# Designing an antibody Fv against sulfur carrier protein CysO

The target, CysO from the Terrabacteria group: MPATGSTLAAVIDDLEANHAGLKDRLINDGKLHRFVNVYVNDEDVRFSGGLDTEVADGDSVTILPAVAGG

The starting antibody Fv: VH: EVQLVESGGSVVQPGRALRLSCAASGITIRHSAFYWVRQAPGKGLEWLGVIIVPDGNTYYADSVKGRFTISRDNSKNTLYLQMNSLRIEDTAVYYCAKNQMIIVGEPYSKEVWGQGTTVTVSS VL: QSVLTQPRSVSGSPGQSVTISCTGTSSDIGAYNYVSWYQQHPGKAPKFMIYDVSKRASGVPDRFSGSKSGNTASLIISGLQAEDEADYYCSSIDSSGHRVFGGGTQLTVL

A model of the two together, with the target as the first chain:
């Protein structure tokens, strides 16, 4: 039976349900904000599809909003 | 509870080097970002730089770039600020701070500051 | 220029409200919603009070609030109490990705 995978976008939508306003803080024009860093299993999602990155059960998702840097 | 404790501040002569430590407890540093801020006597706050621990990237303010280096040791749960070629104007209280962090499935982790450690550069 | 401009001092009476301004540029406060506010009592580390312009950190009383209009952010303290006497700093992220602070404002409660 095929399982429907989650994307980072879907994970953020789920977080928004419990944290109103979080999605606007993280996403601008369908992309992560410039100063928002997101890691799935300690890997930067910018190298794995951004918001389309697949997130499996048991994956670690870490969001660092408003991080200075380049 | 998350706590940060800075140490290693002392009185040193210009041109010398000094390493500050920032020991974290109540959180593993591996997932977060940490920054250093200093405050000269009677002055305001000055951001010095950041380390983003998951990928190890560092970024620095222009005032210290090339002289200061931020690093970490995950096994000791500790951040470091290496300060080389110290100048009298580097005299300050030095703070480390943890950036905000969200780990999915865990409570929001707010920004936290240490108590500071004092560096005095004088001849 | 990376320094945010704050008034040097403000004052108010117990029970009153004060506003502390923080003026930047279209490249920092005007561009991003990463304004934070910090309270610092003498000899103490700064205390994280407000983030994302208007959100209170946990444990911060709701008499502290924040807002932004154009290139100016504001910290509003209502119902002033004696323990609010402290230095207050704003911060933002500039176009180079560096965090910048305002010069600080000394609040006196008389």
């Amino acid at each position: 039976m095929p399982a429907t995978g989650s994307t980072l976008a879907a994970v953020i939508d789920d977080l928004e349900a419990n944290h109103a306003g979080l999605k606007d803080r993280l996403i601008n024009d369908g992309k992560l904000h410039r100063f928002v860093n997101v890691y799935v299993n300690d890997e930067d999602v910018r190298f794995s599809g951004g918001l389309d990155t697949e997130v499996a059960d048991g994956d670690s998702v870490t969001i660092l909003p408003a991080v200075a840097g380049g | 509870e998350v706590q940060l404790v800075e140490s290693g501040g002392s009185v040193v002569q210009p041109g010398r080097a000094l390493r500050l430590s920032c020991a974290a407890s109540g959180i593993t540093i591996r997932h977060s970002a940490f920054y250093w801020v200093r405050q000269a006597p009677g002055k305001g706050l000055e951001w010095l730089g950041v380390i983003i621990v998951p990928d190890g990237n560092t970024y620095y303010a222009d005032s210290v770039k090339g002289r200061f280096t931020i690093s970490r040791d995950n096994s000791k749960n500790t951040l470091y600020l290496q300060m080389n070629s110290l100048r009298i104007e580097d005299t300050a209280v030095y703070y480390c701070a943890k950036n905000q962090m969200i780990i999915v499935g865990e409570p929001y982790s707010k920004e936290v500051w240490g108590q500071g450690t004092t560096v005095t550069v004088s001849s | 220029q990376s320094v945010l401009t704050q008034p040097r001092s403000v004052s108010g009476s117990p029970g009153q409200s004060v506003t502390i301004s923080c003026t930047g540029t279209s490249s920092d406060i005007g561009a991003y919603n990463y304004v934070s506010w910090y309270q610092q009592h003498p000899g103490k580390a700064p205390k994280f009070m407000i983030y994302d312009v208007s959100k209170r950190a946990s444990g911060v009383p709701d008499r502290f609030s924040g807002s932004k209009s154009g290139n100016t952010a504001s910290l509003i303290i209502s119902g002033l109490q004696a323990e609010d006497e402290a230095d207050y700093y704003c911060s933002s992220i500039d176009s180079s990705g560096h965090r910048v602070f305002g010069g600080g404002t000394q609040l006196t409660v008389l």

Numbering runs sequentially along each chain rather than following an antibody scheme. Every structure and outcome here comes from computation, not from experiment.

The site includes a hydrophobic patch on the target (V11, L15, L22), the charged R25, R34 and D42, the aromatic F35 and Y39, and the stretch from V61 to the C-terminus. CDR-H3 pairs with the backbone of target V61 and I63, CDR-H2 meets Y39, and the light chain covers F35. Binder residues are labelled heavy-chain or light-chain, and the partners they contact belong to the target.

## Heavy-chain Q100->Y and I102->S, light-chain I93->G

In CDR-H3, heavy-chain Q100 hydrogen-bonds to R25 and rests on P65, while I102 contacts L22 and pairs with the I63 backbone. Light-chain I93, in CDR-L3, lies against F35 and A66. The result is a large predicted loss, with no reliable binding pose. Shrinking both isoleucines probably removes hydrophobic support, though no change can be blamed alone.

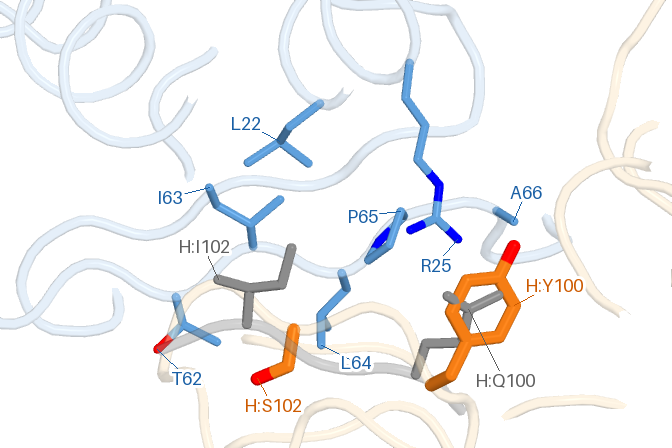
Heavy-chain Q100->Y and I102->S laid onto the earlier pose near target L22, R25 and P65, with old side chains gray, new ones orange and target residues blue. Throughout, dashed lines are the polar contacts of just the one model drawn; the text counts only contacts that most of the models share.

## Heavy-chain V50->L, light-chain K55->R

Heavy-chain V50 (CDR-H2) grazes V67 and A68, and light-chain K55 (CDR-L2) grazes G21. The design comes out level in the prediction, so the start is retained. Leucine fills in against V67 and A68, and arginine bonds to the A20 backbone but approaches the like-charged R25. Contacts lost elsewhere, including at A68 and G69, may cancel these additions.

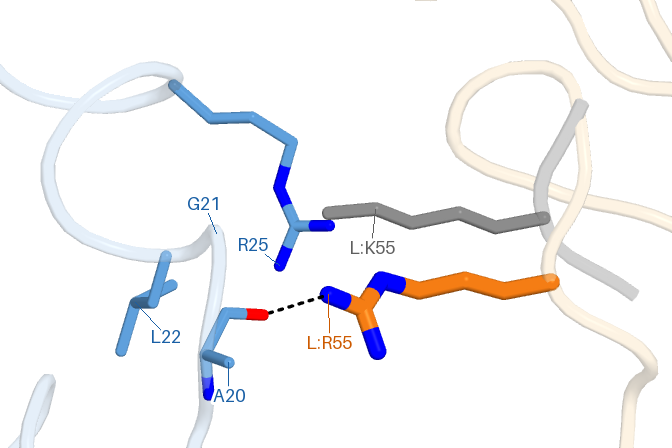
Light-chain K55->R beside target A20, G21 and R25.

## Heavy-chain I52->Y and Q100->N

Heavy-chain I52 (CDR-H2) sits against Y39 and V67, and Q100 reaches R25. The calculation disfavors this pair of changes. Tyrosine adds hydrogen bonds to the backbone from V67 to G69 but leaves Y39, and the shorter asparagine no longer reaches R25. The new bonds apparently do not repay those losses.

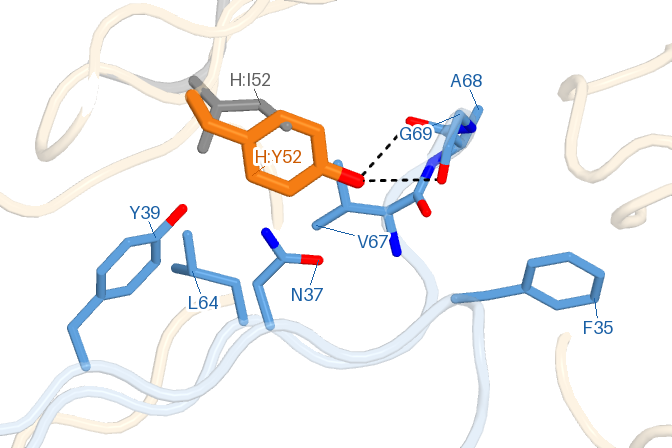
Heavy-chain I52->Y among target N37, Y39 and V67 to G69.

## Heavy-chain I52->M and P54->A

Both heavy-chain residues touch Y39, and I52 also meets V67. The design comes out behind in the prediction. Methionine shifts toward N37 and alanine toward D42. Heavy-chain V53 picks up Y39, but D55 loses its hydrogen bond to it, suggesting that the rearranged loop holds this ring less well.

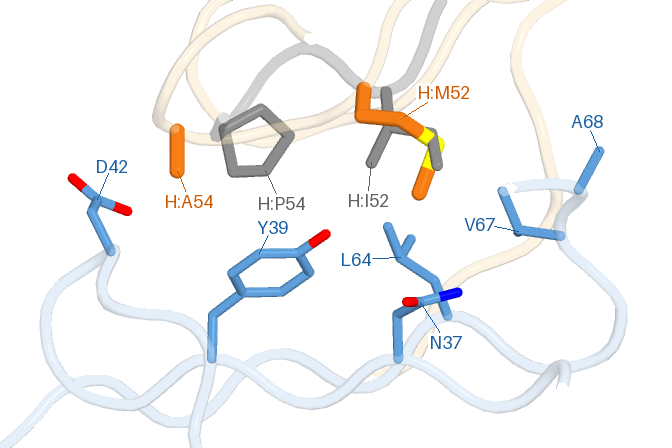
Heavy-chain I52->M and P54->A near target N37, Y39, D42 and V67.

## Heavy-chain Q100->E, light-chain S95->N

Heavy-chain Q100 hydrogen-bonds to R25, and light-chain S95 (CDR-L3) bonds to R34 through its own backbone. These changes are predicted to boost binding, and this becomes the best design so far. Glutamate keeps glutamine's reach and the P65 contact while forming a salt bridge with R25. Charge pairing is the likely reason, although asparagine, which keeps the backbone bond, may contribute.

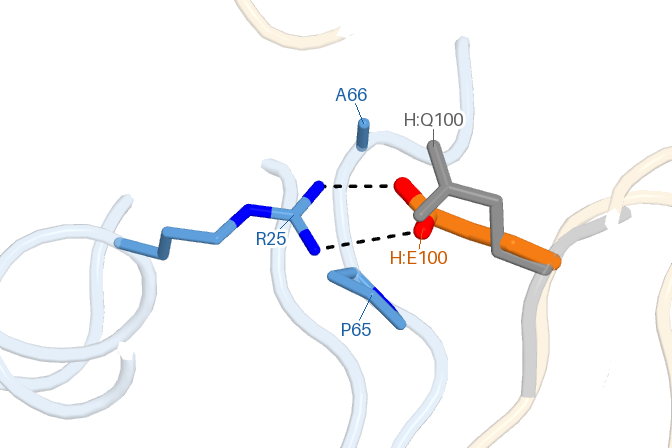
Heavy-chain Q100->E beside target R25 and P65.

## Heavy-chain I102->F and V104->F

Heavy-chain I102 and V104 pair with the backbones of I63 and V61, and V104 also contacts L15. Predicted binding is essentially unchanged, and neither change is kept. The pairing survives, with one ring reaching H19, L22 and P65 and the other M1, P2, V11 and L15. The patch seems to accept extra bulk without rewarding it.

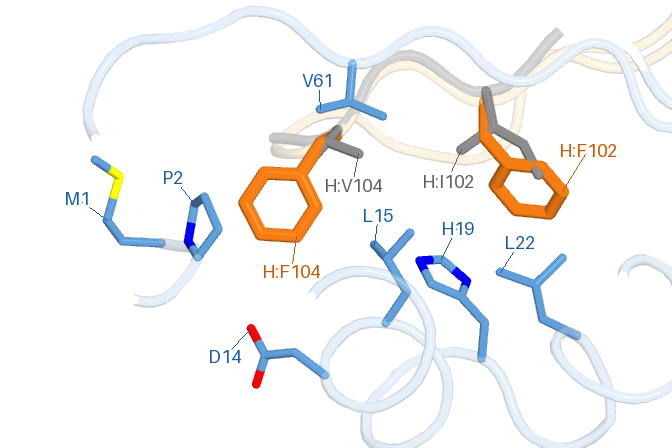
Heavy-chain I102->F and V104->F against target M1, L15, H19 and L22.

## Light-chain Y32->I and Y34->R

Both light-chain tyrosines, in CDR-L1, lean on F35, and Y34 also meets A66. The calculation has no clear preference, so the tyrosines stay. Isoleucine only brushes F35, while arginine bonds to the R25 and P65 backbones, close to R25's positive charge. New hydrogen bonds may roughly offset the lost aromatic packing.

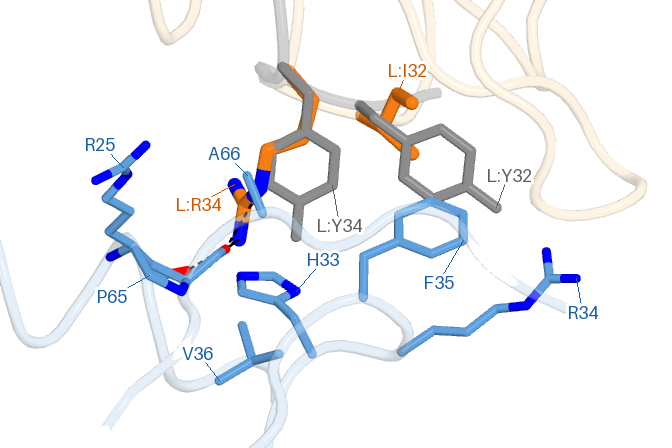
Light-chain Y32->I and Y34->R near target R25, F35 and P65.

## Heavy-chain G105->V, light-chain N95->D

Heavy-chain G105 (CDR-H3) lies at the edge of M1, and light-chain N95 has its backbone bond to R34. The design falls far behind in the prediction. Contacts stay the same and do not explain this. One possibility is that the loop needs a backbone shape that glycine adopts easily.

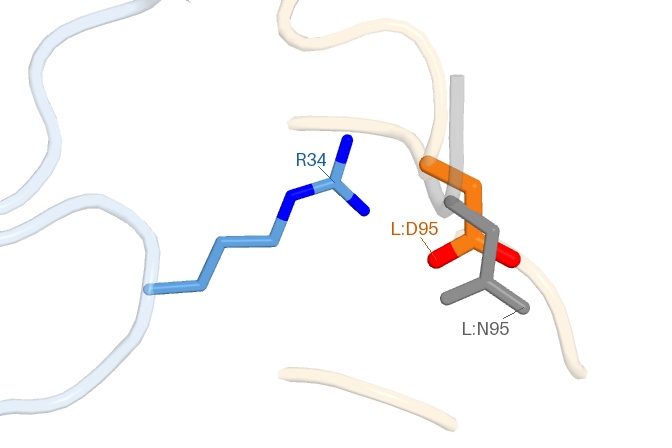
Light-chain N95->D beside target R34.

## Heavy-chain E100->P and M101->A, light-chain N95->S

Heavy-chain E100 pairs with R25, M101 rests on T62 and L64, and light-chain N95 bonds to R34. Together the changes are predicted to impair binding. Serine preserves the backbone bond, but proline and alanine only skim the target. The missing salt bridge is a plausible cause, though it is not tested alone.

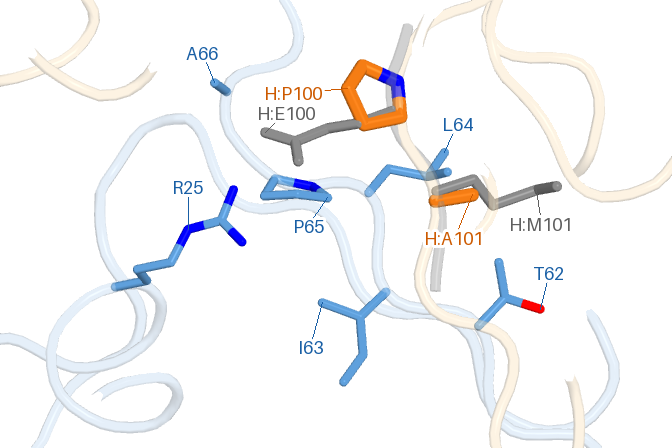
Heavy-chain E100->P and M101->A near target R25 and T62 to P65.

## Heavy-chain G105->P, light-chain N95->G

Heavy-chain G105 grazes M1, while light-chain N95 holds R34 by a backbone bond. This design gives a predicted loss. The bond persists even with glycine, whereas proline makes no lasting contact, and heavy-chain W47 and M101 slip from A68 and T62. Again, restricting the CDR-H3 backbone may be costly.

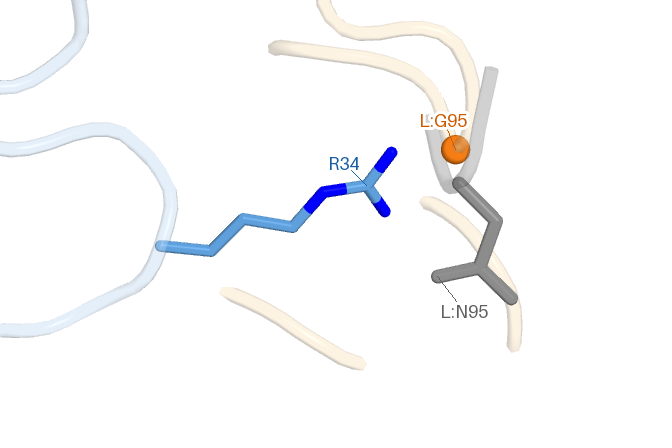
Light-chain N95->G beside target R34.

## Heavy-chain E100->M and V104->A

Heavy-chain E100 forms the R25 salt bridge, and V104 lies against L15 and V61. The changes are predicted to diminish binding. Alanine retains valine's partners, and methionine still covers P65 but cannot pair with R25. The lost charge is the clearest suspect, although contacts with T62 and G69 also lapse.

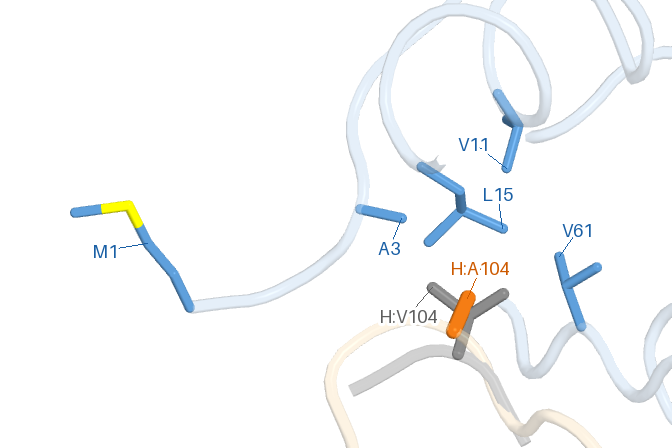
Heavy-chain V104->A among target V11, L15 and V61.

## Heavy-chain I52->D, light-chain Y34->R

Heavy-chain I52 contacts V67, and light-chain Y34 contacts F35 and A66. The calculation strongly disfavors the design. Aspartate hydrogen-bonds to N37 and Y39, and arginine again bonds to target backbone near R25, but heavy-chain H31, D55 and N99 lose hydrogen bonds. Since the arginine was tolerated earlier with a different partner, suspicion falls on placing a charge against hydrophobic V67.

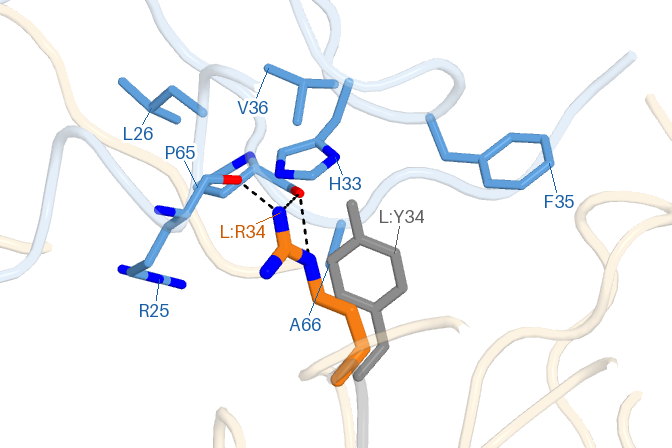
Light-chain Y34->R near target R25, F35 and P65.

## Heavy-chain N99->G, light-chain R99->T

Heavy-chain N99 (CDR-H3) bonds to the P65 backbone, and light-chain R99 (CDR-L3) to that of A66. The prediction is about even, and the changes are dropped. Both bonds disappear, but heavy-chain Y35 now bonds to the A66 backbone and may compensate.

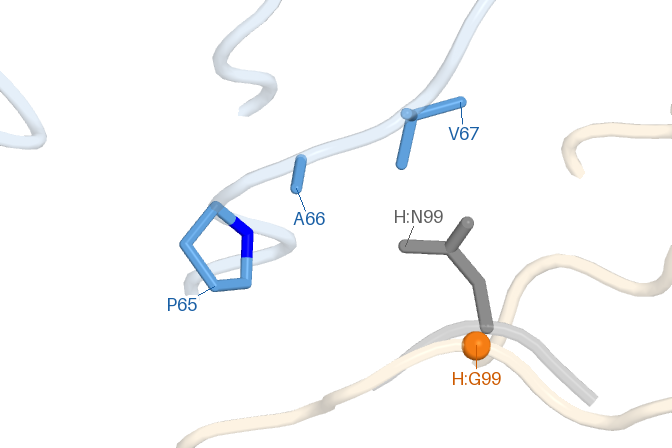
Heavy-chain N99->G near target P65, A66 and V67.

## Heavy-chain S32->D, light-chain N95->Q

Heavy-chain S32 (CDR-H1) just reaches L64, and light-chain N95 bonds to R34. There is no clear predicted gain or loss, so the best design so far stands. Aspartate remains peripheral and glutamine keeps the bond, as expected for one made through the backbone.

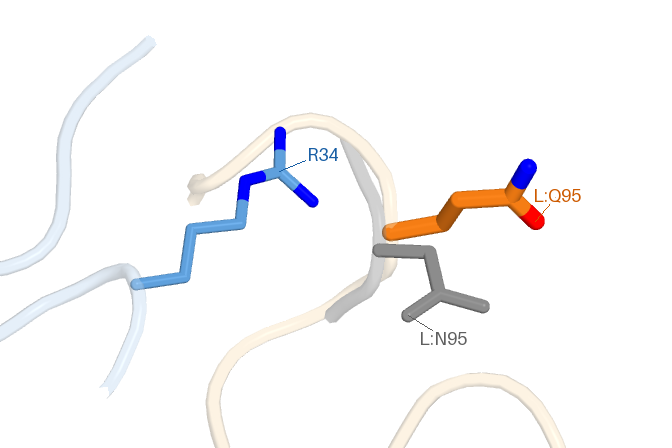
Light-chain N95->Q beside target R34.

## Heavy-chain M101->A, light-chain R99->M

Heavy-chain M101 covers T62 and L64, and light-chain R99 bonds to the A66 backbone. The design comes out ahead in the prediction and becomes the best design so far. Neither new side chain makes much contact, so direct interactions do not explain the gain. Heavy-chain N99 switches from the P65 to the A66 backbone and I102 regains L22, hinting that CDR-H3 settles differently.

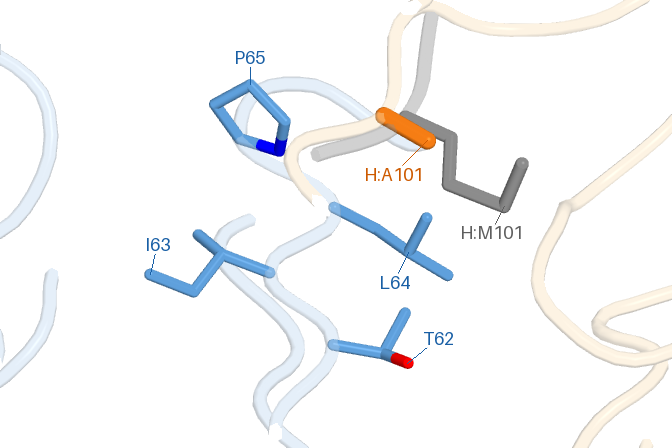
Heavy-chain M101->A alongside target T62 to P65.

## Heavy-chain P54->I, Y108->I and K110->E

Heavy-chain P54 rests on Y39. In CDR-H3, Y108 grazes H19 and K110 has no stable partner. The calculation favors this design, and all three changes carry forward. Heavy-chain I54 spans Y39, D42 and T62, I108 settles against H19, and E110 stays off the target. Closer packing probably helps, but the credit cannot be divided.

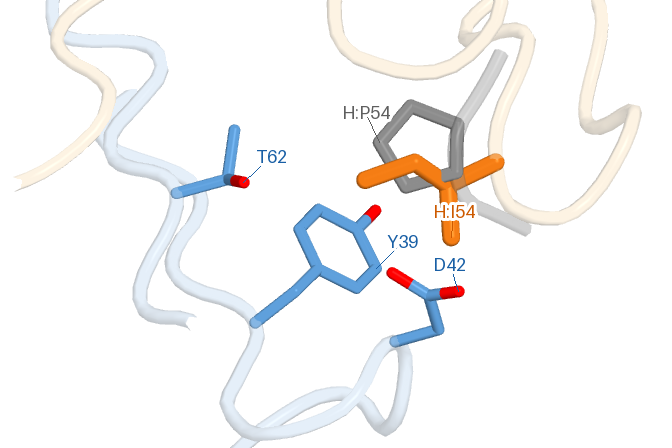
Heavy-chain P54->I against target Y39, D42 and T62.

## Heavy-chain D55->Q and E106->W, light-chain I93->R

Heavy-chain D55 hydrogen-bonds to Y39 despite the nearby negative D44, E106 has no consistent contact, and light-chain I93 touches F35 and A68. The outcome is a predicted loss. Glutamine removes the charge repulsion but trades the Y39 bond for one to the D42 backbone, and tryptophan finds no partner. Arginine bonds to the A66 backbone, displacing heavy-chain N99's bond and giving up hydrophobic contacts. These exchanges seem to cost more than they return.

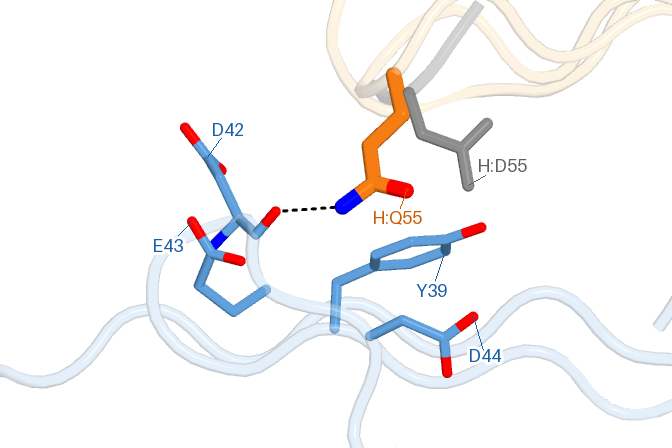
Heavy-chain D55->Q near target Y39, D42 and D44.

## The final design

The best design overall carries heavy-chain P54->I, Q100->E, M101->A, Y108->I and K110->E with light-chain S95->N and R99->M. It comes out far ahead of the start in the prediction, with a confidently modelled interface.

Its sequence: VH: EVQLVESGGSVVQPGRALRLSCAASGITIRHSAFYWVRQAPGKGLEWLGVIIVIDGNTYYADSVKGRFTISRDNSKNTLYLQMNSLRIEDTAVYYCAKNEAIIVGEPISEEVWGQGTTVTVSS VL: QSVLTQPRSVSGSPGQSVTISCTGTSSDIGAYNYVSWYQQHPGKAPKFMIYDVSKRASGVPDRFSGSKSGNTASLIISGLQAEDEADYYCSSIDNSGHMVFGGGTQLTVL

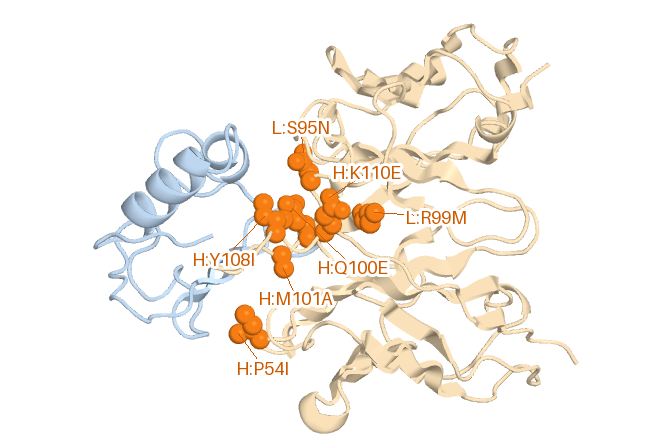
The final complex, with the target pale blue, the binder pale orange and side chains that differ from the start as orange spheres.

## What this target wants from a binder

The predictions favor acidic partners for target R25, supplied by heavy-chain E100 and light-chain D52, while heavy-chain R30 pairs with target D42. Hydrophobic side chains at heavy-chain 102 and 104 cover the target's L22 and L15 as their backbones pair with I63 and V61, and larger rings bring no clear benefit.

Around target Y39 and V67, the favored arrangement is isoleucine at heavy-chain 52 and 54, with D55 bonding to Y39. Light-chain I93 provides a nonpolar surface for target F35 and A68. Light-chain 95 keeps its backbone bond with every side chain tried, and heavy-chain 101 can be small, at least alongside light-chain M99.

The calculations caution against removing the charge at heavy-chain 100, replacing heavy-chain G105 or I52, and making light-chain 93 tiny or charged, although each was tested only together with other changes. Extra hydrogen bonds offer little predicted benefit when they displace existing contacts.